The target was the DUF1871 domain-containing protein from Bacillaceae.

Target sequence: MNPIAKTNLQLADILMGWDPFRIGAGQYDTEMADIIQAVHETDNLETLVRKIRAIFELSFEELLPREEIEPIASALLAVKENSSCDLPFQR

Starting nanobody, numbered sequentially: QVQLVESGGGLVQPGGSLRLSCAASGFSLSSYQTYWVRQAPGKGPEWLSHMSPSGTKIKYTDSVKGRFTISRDNAKNTLYLQMNSLKPDDTAVYYCVAFRNYYEILEYWGQGTQVTVSS

The predicted pose of the binder on its target:
């Protein structure tokens, strides 16, 4: 399994446990794909929080509190950072 | 005082139709996520349908797609569930739910209305 695919599986595991709008954990396939893409676009926590907030606003027309997003965004970035540290070579 | 009141349940034969209503008071449904949820005897709750605050984003669980339709009348502050092609497996208590996660979680449930699909 390539390192990016392994990272994406770990990111998905975190997101599948999060049900901020009561539609059922695991029912956020579109949002999950967009959030995983956003994690790869930035290393900045504040930027990721804003991107996640916008993703849910598009789907649910509601701004999630930053306080609910920040722990998840931090965990997602930590997974990405740990995967980079675990790679034997960087390209 | 905040309240959701469901109505329109009853006994119906397989293949029949029912329309459930959920009248809200004390708040505007158009400011909340709104849902229909059902609970059959001995089972956990099943979240059937969701409508965004504007009413333009609508989702259904697979078991009811094509048979059930969520709608809302903002002037009456009432959410509806049109249920067609009813099956015995649709027998349950049906609840409407209003939910908002902004500054704090606000979640309101009605008392439920019984739907029984039987010969």
């Amino acid at each position: 399994m390539n390192p990016i695919a392994k990272t994406n599986l770990q990111l998905a595991d975190i997101l599948m446990g999060w049900d901020p709008f009561r539609i059922g954990a695991g029912q956020y396939d579109t949002e999950m794909a967009d959030i995983i893409q956003a994690v790869h676009e930035t290393d900045n926590l504040e930027t990721l929080v804003r991107k996640i907030r916008a993703i849910f606003e598009l789907s649910f027309e509601e701004l999630l509190p930053r306080e609910e997003i920040e722990p998840i965004a931090s965990a997602l970035l930590a997974v990405k950072e740990n995967s980079s540290c675990d790679l034997p070579f960087q390209r | 005082q905040v309240q959701l009141v469901e109505s329109g349940g009853g006994l119906v034969q397989p293949g029949g139709s029912l329309r459930l209503s959920c009248a809200a008071s004390g708040f505007s449904l158009s400011s909340y996520q709104t849902y229909w949820v059902r609970q059959a005897p001995g089972k956990g709750p099943e979240w059937l349908s969701h409508m965004s605050p504007s009413g333009t984003k609508i989702k259904y669980t697979d078991s009811v797609k094509g048979r059930f339709t969520i709608s809302r009348d903002n002037a009456k502050n009432t959410l509806y569930l049109q249920m067609n092609s009813l099956k015995p497996d649709d027998t349950a208590v049906y609840y409407c739910v209003a939910f908002r996660n902004y500054y704090e979680i606000l979640e309101y449930w009605g008392q439920g209305t019984q739907v029984t699909v039987s010969s």

All structures and binding effects here are computed predictions that await experimental testing.

## Variant 1

The first swaps were Asn101Phe/Tyr102Gly/Tyr103Glu, in the binder's CDR3 loop. Asn101 had hydrogen-bonded to target Glu62 and Glu68 and touched Leu64 and Pro65; Tyr102 lay against Leu63, and Tyr103 grazed Pro65. Predicted binding improved, making this the parent sequence. Phe101 kept the backbone bond to Glu62 and extended its packing to target Phe21, while positions 102 and 103 made no steady contact. The added nonpolar packing may have outweighed those losses.

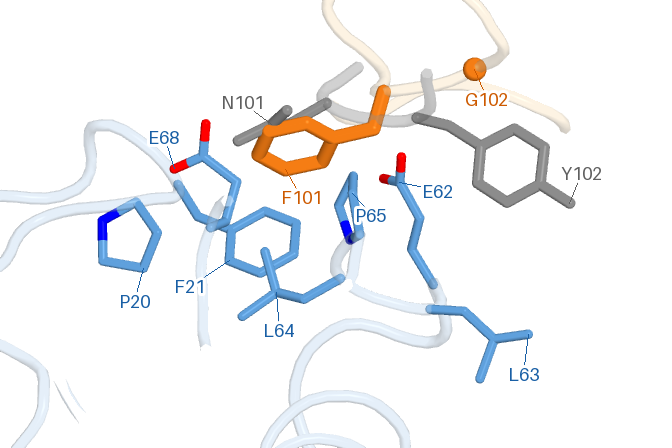
Asn101Phe/Tyr102Gly near target Phe21, Glu62 and Leu63, with old side chains gray, new ones orange and target residues blue. These views use one predicted model apiece and draw its polar contacts as dashes; the text follows the consensus of the predictions, so the two can differ.

## Variant 2

In Lys57Arg/Phe99Ala/Leu106Thr, the original Lys57 (CDR2) bonded to target Glu61 and the Leu58 backbone, Phe99 covered target Phe21 and Arg22, and Leu106 had no steady partner. Predicted binding was essentially unchanged, so the parent stayed. Arg57 formed a salt bridge with target Glu31, and Phe101 picked up Arg22, perhaps offsetting the missing ring.

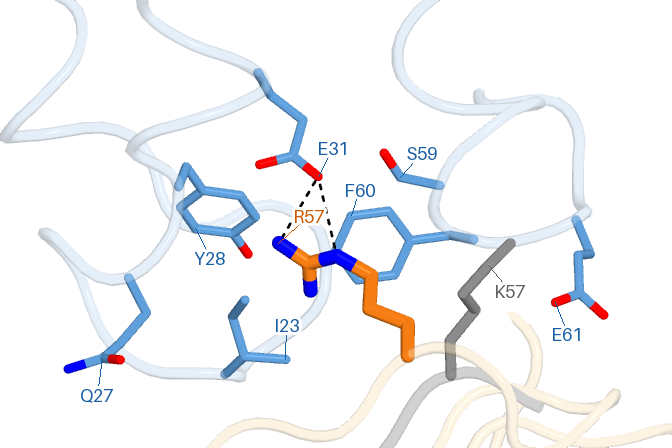
Lys57Arg beside target Glu31, Ser59 and Phe60.

## Variant 3

Ser54Arg/Phe99Asp/Arg100Asn replaced a CDR2 serine hydrogen-bonded to target Glu61, the ring on Phe21 and Arg22, and an arginine brushing Glu62. A large predicted loss followed, with no reliable bound structure. Burying charged Asp99 against target Phe21 may have been costly.

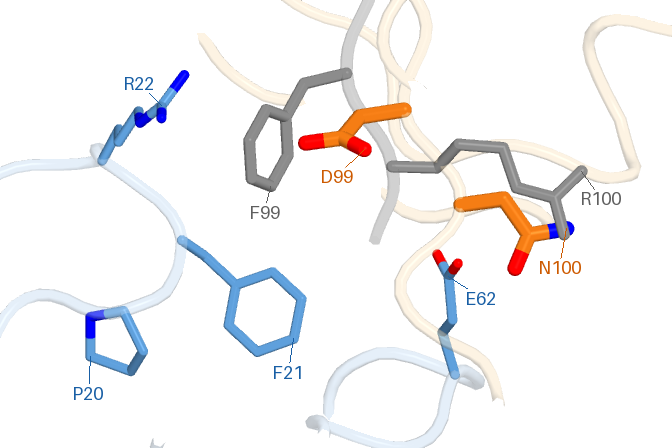
Phe99Asp/Arg100Asn near target Phe21, Arg22 and Glu62.

## Variant 4

Gln33His/Ser52Ala/Ser54Lys reached into CDR1, where Gln33 touched target Phe21 and hydrogen-bonded to Glu62 and the Phe60 backbone. Both serines bonded to target Glu61. Predicted binding fell sharply, and the binder's placement became uncertain, plausibly because several closely fitted hydrogen bonds were disturbed together.

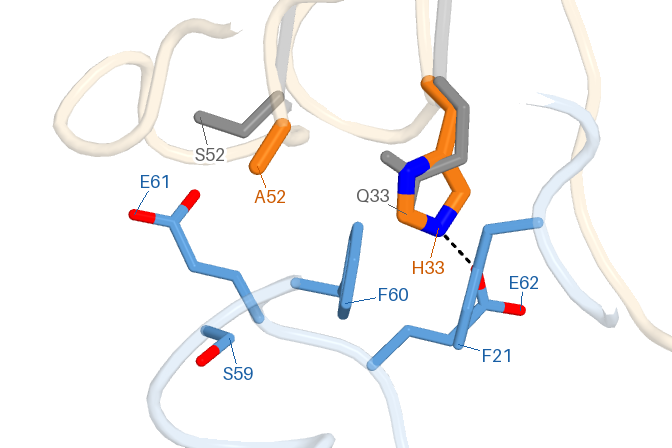
Gln33His/Ser52Ala near target Phe60, Glu61 and Glu62.

## Variant 5

Gln33Asn/Tyr35Thr/Ser54Ile/Phe101Leu altered the binder's Gln33 and Ser54 bonds, the Phe101 packing, and Tyr35, which hydrogen-bonded to the target's Phe21 backbone and touched Ile23. Predicted binding was greatly reduced, leaving no trustworthy complex. Asparagine and threonine retain polar groups but may have been too short to reach the same partners.

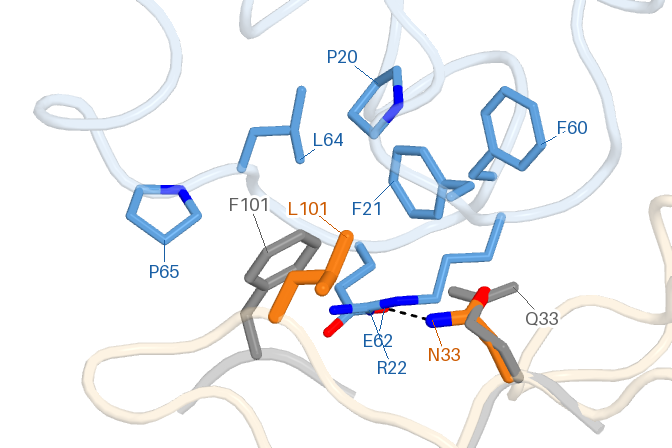
Phe101Leu/Gln33Asn around target Phe21, Phe60 and Glu62.

## Variant 6

Gln33Lys/Ser54Ile/Lys59Ser changed residues bonded, respectively, to target Phe60 and Glu62, to Glu61, and to the Gln27 backbone. The predicted loss was severe, and no dependable arrangement emerged. Lysine might seem suited to acidic Glu62, but it probably could not reproduce the fit of glutamine's amide.

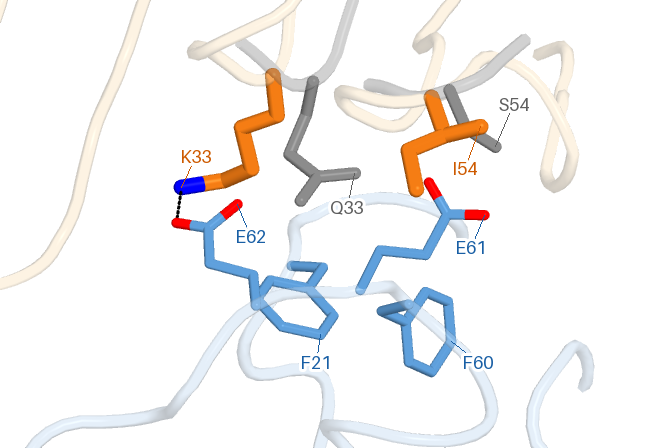
Gln33Lys/Ser54Ile near target Phe60, Glu61 and Glu62.

## Variant 7

Before Thr56Leu/Lys59Arg/Phe99Lys/Glu107Arg, binder Thr56 bonded to target Glu61, Lys59 to Gln27, and both Phe99 and Glu107 engaged Arg22, the latter through a salt bridge. Predicted binding was reduced. Arg59 paired with target Glu31, but Leu56 only skimmed Glu61, and Gln33 and Tyr35 lost their Phe21 contacts. Lys99 and Arg107 bonded to the Arg22 backbone, bringing positive charges near one another, which was probably unfavorable.

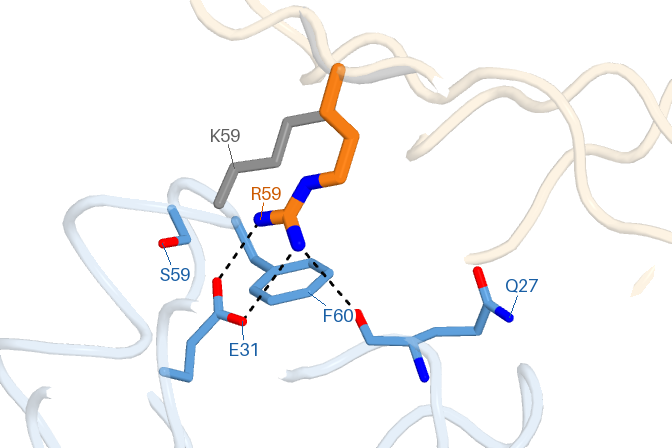
Lys59Arg near target Gln27 and Glu31, with the old binder overlaid on the new pose.

## Variant 8

Ser54Tyr/Phe99Tyr/Phe101Asn exchanged the serine bonded to target Glu61 and both rings touching Phe21. Predicted binding held about level, and the parent was retained. Tyr54 kept the backbone bond to Glu61 and packed against it, so this position could accommodate bulk. Tyr99 and Asn101 bonded to the target's Pro20 backbone, and Asn101 to Glu68, possibly balancing contacts lost elsewhere.

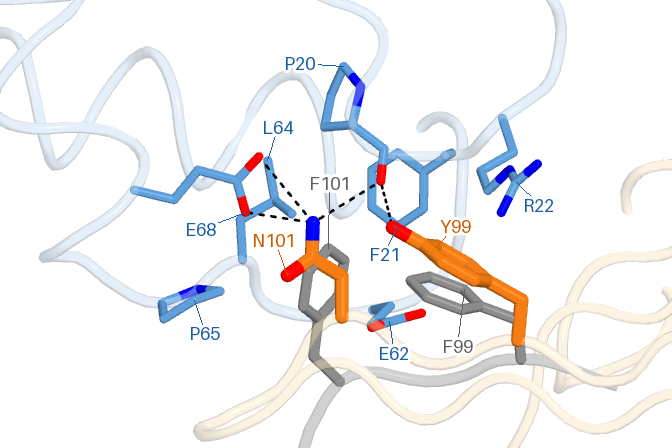
Phe101Asn/Phe99Tyr near target Pro20, Phe21 and Glu68.

## Variant 9

Gln33Asp/Tyr35Arg/Ser52Gly/Lys57Asn replaced the CDR1 pair on target Phe21 and two CDR2 partners of Glu61. The result was a steep predicted loss without a credible binding mode. Charge repulsion is one possible cause, since Asp33 would face target Glu62 and Arg35 would approach Arg22.

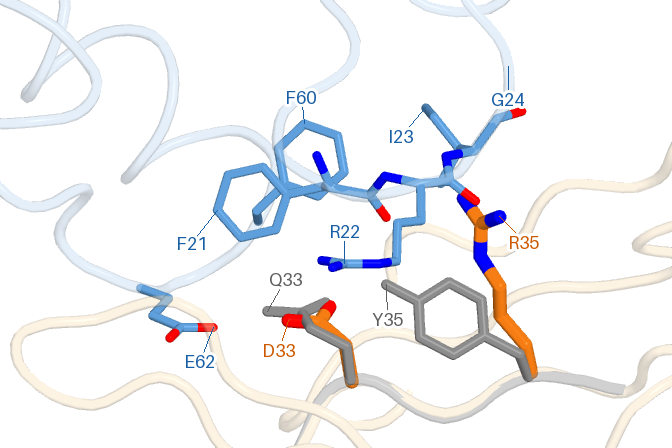
Tyr35Arg/Gln33Asp overlaid on the earlier pose, near target Phe21, Arg22 and Glu62.

## Variant 10

Tyr35Leu/Pro53Ala/Ser54Thr/Glu107Phe involved the binder's bond to the target Phe21 backbone, two contacts with Glu61, and the salt bridge to Arg22. Predicted binding dropped heavily, and the complex could not be modelled reliably. Leu35 and Phe107 have no polar side-chain groups, which may have left their target partners unsatisfied.

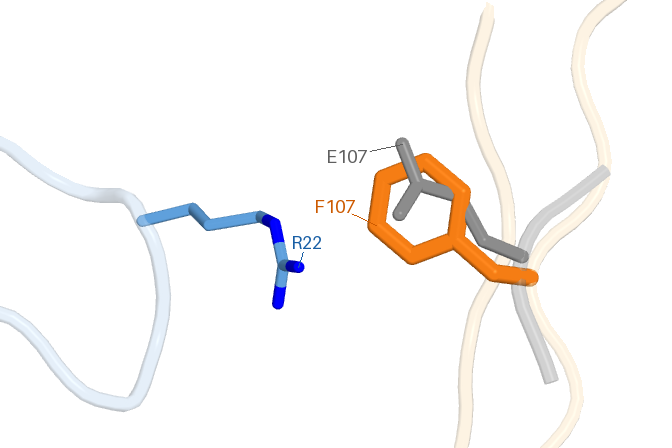
Glu107Phe overlaid on the earlier pose, beside target Arg22.

## Variant 11

In Tyr35Met/Ser52Arg/Pro53Ile/Phe99Trp, the outgoing Tyr35 and Phe99 contacted target Phe21, while Ser52 and Pro53 met Glu61. Predicted binding was much reduced, with no clear docking position. The tyrosine hydroxyl was gone, and the three larger side chains may have crowded the interface.

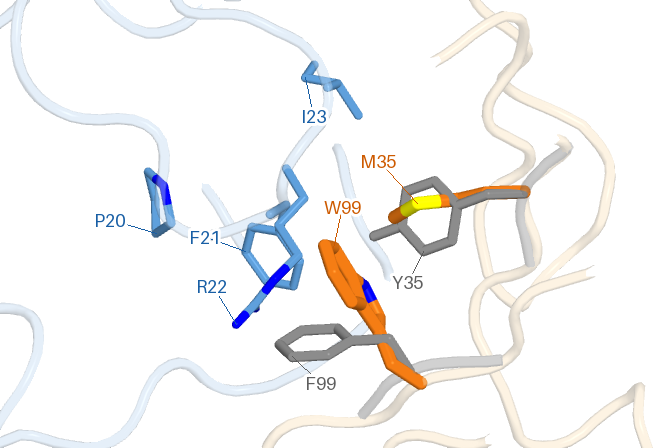
Phe99Trp/Tyr35Met overlaid on the earlier pose, near target Phe21, Arg22 and Ile23.

## Variant 12

Thr34Asn/Ser52Thr/Lys57Arg/Ile105Lys changed two binder residues lacking steady contacts, Thr34 and Ile105, and two partners of target Glu61. This gave a predicted gain and became the parent sequence. Thr52 kept the Glu61 bond and packed on target Phe60. Arg57 paired with Glu31 and bonded to Gln27 and Ser59, while Lys105 formed a salt bridge with Glu68. Since Lys57Arg also appeared in the neutral variant 2, the gain may have depended on its companions.

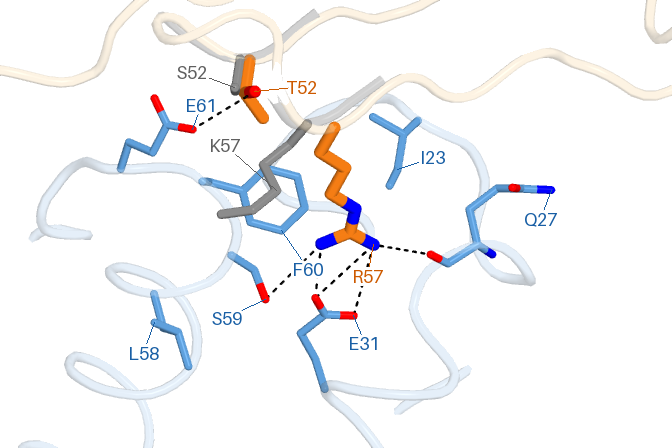
Lys57Arg/Ser52Thr near target Glu31, Ser59, Phe60 and Glu61.

## Variant 13

Tyr35Phe/Arg100Gly/Glu107Ser removed the hydroxyl bonded to the target Phe21 backbone, a faint contact with Glu62, and the salt bridge to Arg22. There was a major predicted loss, and the pose was unresolved. Keeping a ring at 35 did not suffice here, although the lost salt bridge or a more flexible CDR3 could also have been responsible.

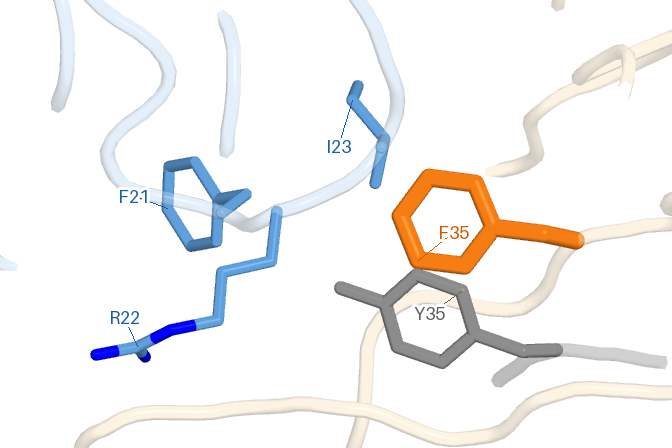
Tyr35Phe beside target Phe21, Arg22 and Ile23.

## Variant 14

Gln33Trp/Tyr35Val/Ser54His/Arg57Tyr replaced both CDR1 contacts with target Phe21, the serine on Glu61, and the arginine paired with Glu31. Predicted binding was strongly reduced, and no convincing complex formed. So many polar contacts changed that no single cause could be identified.

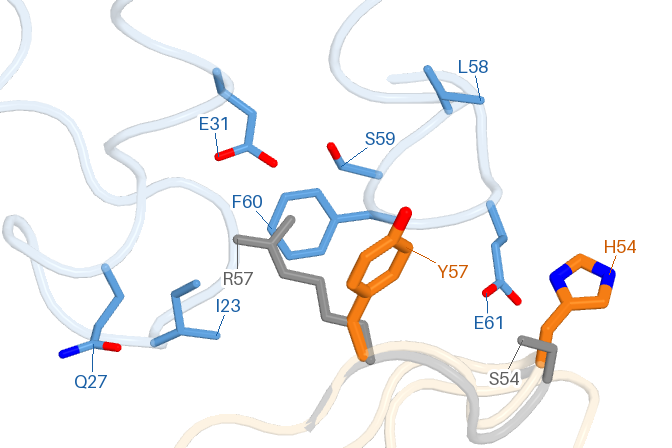
Arg57Tyr/Ser54His overlaid on the earlier pose, near target Glu31, Ser59 and Glu61.

## Variant 15

Gln33Lys/Tyr35Phe/Thr52Val/Phe99Trp altered hydrogen-bond partners of target Glu62, Phe21 and Glu61, plus the ring on Arg22. A large predicted loss resulted, with the binder's position in doubt. Phe35 and Val52 preserved shape but lacked hydroxyls, suggesting that shape alone may be insufficient.

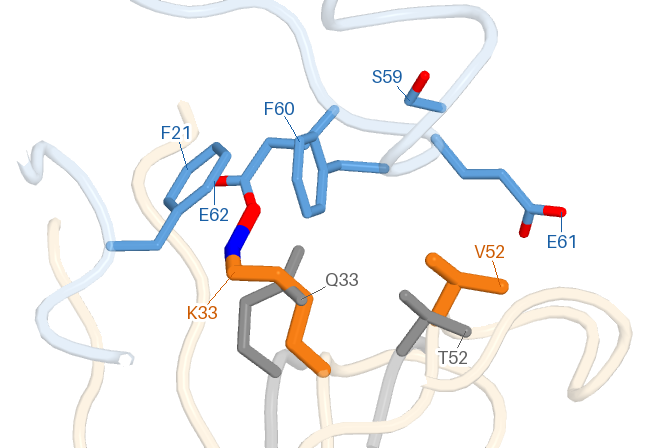
Gln33Lys/Thr52Val near target Phe60, Glu61 and Glu62.

## Variant 16

In Ser28Thr/Phe99Ala/Arg100Lys, binder Ser28 had no steady contact, Phe99 rested on target Arg22, and Arg100 grazed Glu62. Predicted binding improved, and the swaps were kept. Lys100 packed against Glu62, while Thr28 and Ala99 made no steady contact. As in variant 2, Phe101 took up Arg22 and the Gly102 backbone bonded to Glu62, so the smaller residue at 99 may have let CDR3 resettle.

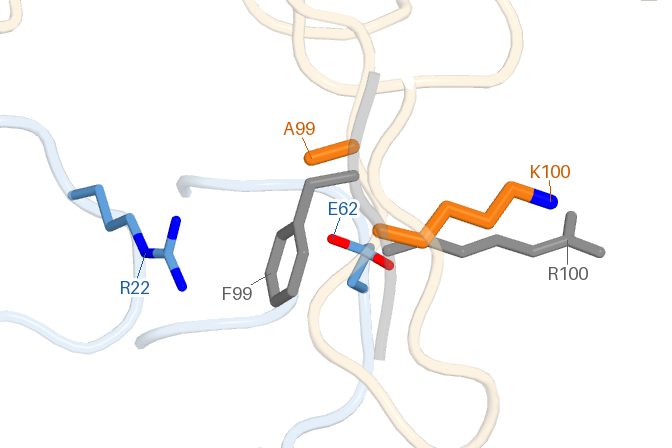
Phe99Ala/Arg100Lys near target Arg22 and Glu62.

## What the target wants

Variant 16, combining the swaps of variants 1, 12 and 16, was the best design, with predicted binding far above the start.

Final sequence: QVQLVESGGGLVQPGGSLRLSCAASGFTLSSYQNYWVRQAPGKGPEWLSHMTPSGTRIKYTDSVKGRFTISRDNAKNTLYLQMNSLKPDDTAVYYCVAAKFGEEKLEYWGQGTQVTVSS

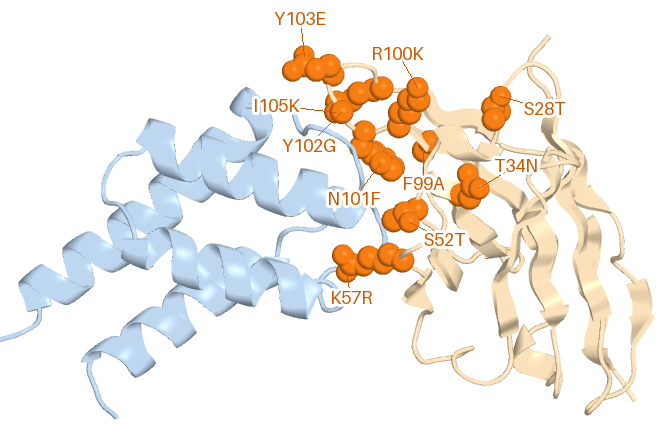
The final complex, with the target pale blue, the binder pale orange and side chains differing from the start as orange spheres.

The predictions favored keeping the binder's Gln33 amide for target Phe60 and Glu62, and its Tyr35 hydroxyl for the Phe21 backbone. Every variant changing either suffered a large predicted loss, though neither was changed alone. Target Glu61 was well served by small hydroxyl-bearing residues at binder positions 52 and 54, although 54 also tolerated tyrosine.

Nonpolar packing came from binder Phe101 on target Phe21 and Arg22, Trp47 on Arg22, and His50 on Ile23 and Phe60. Position 99 needed no ring. Around these contacts, the final model paired opposite charges: binder Arg57 with target Glu31, Glu103 with Arg53, Lys105 with Glu68, and Glu107 with Arg22. The predictions argued against positive charge near target Arg22, charged residues at binder position 99, and removing several interface hydrogen bonds at once.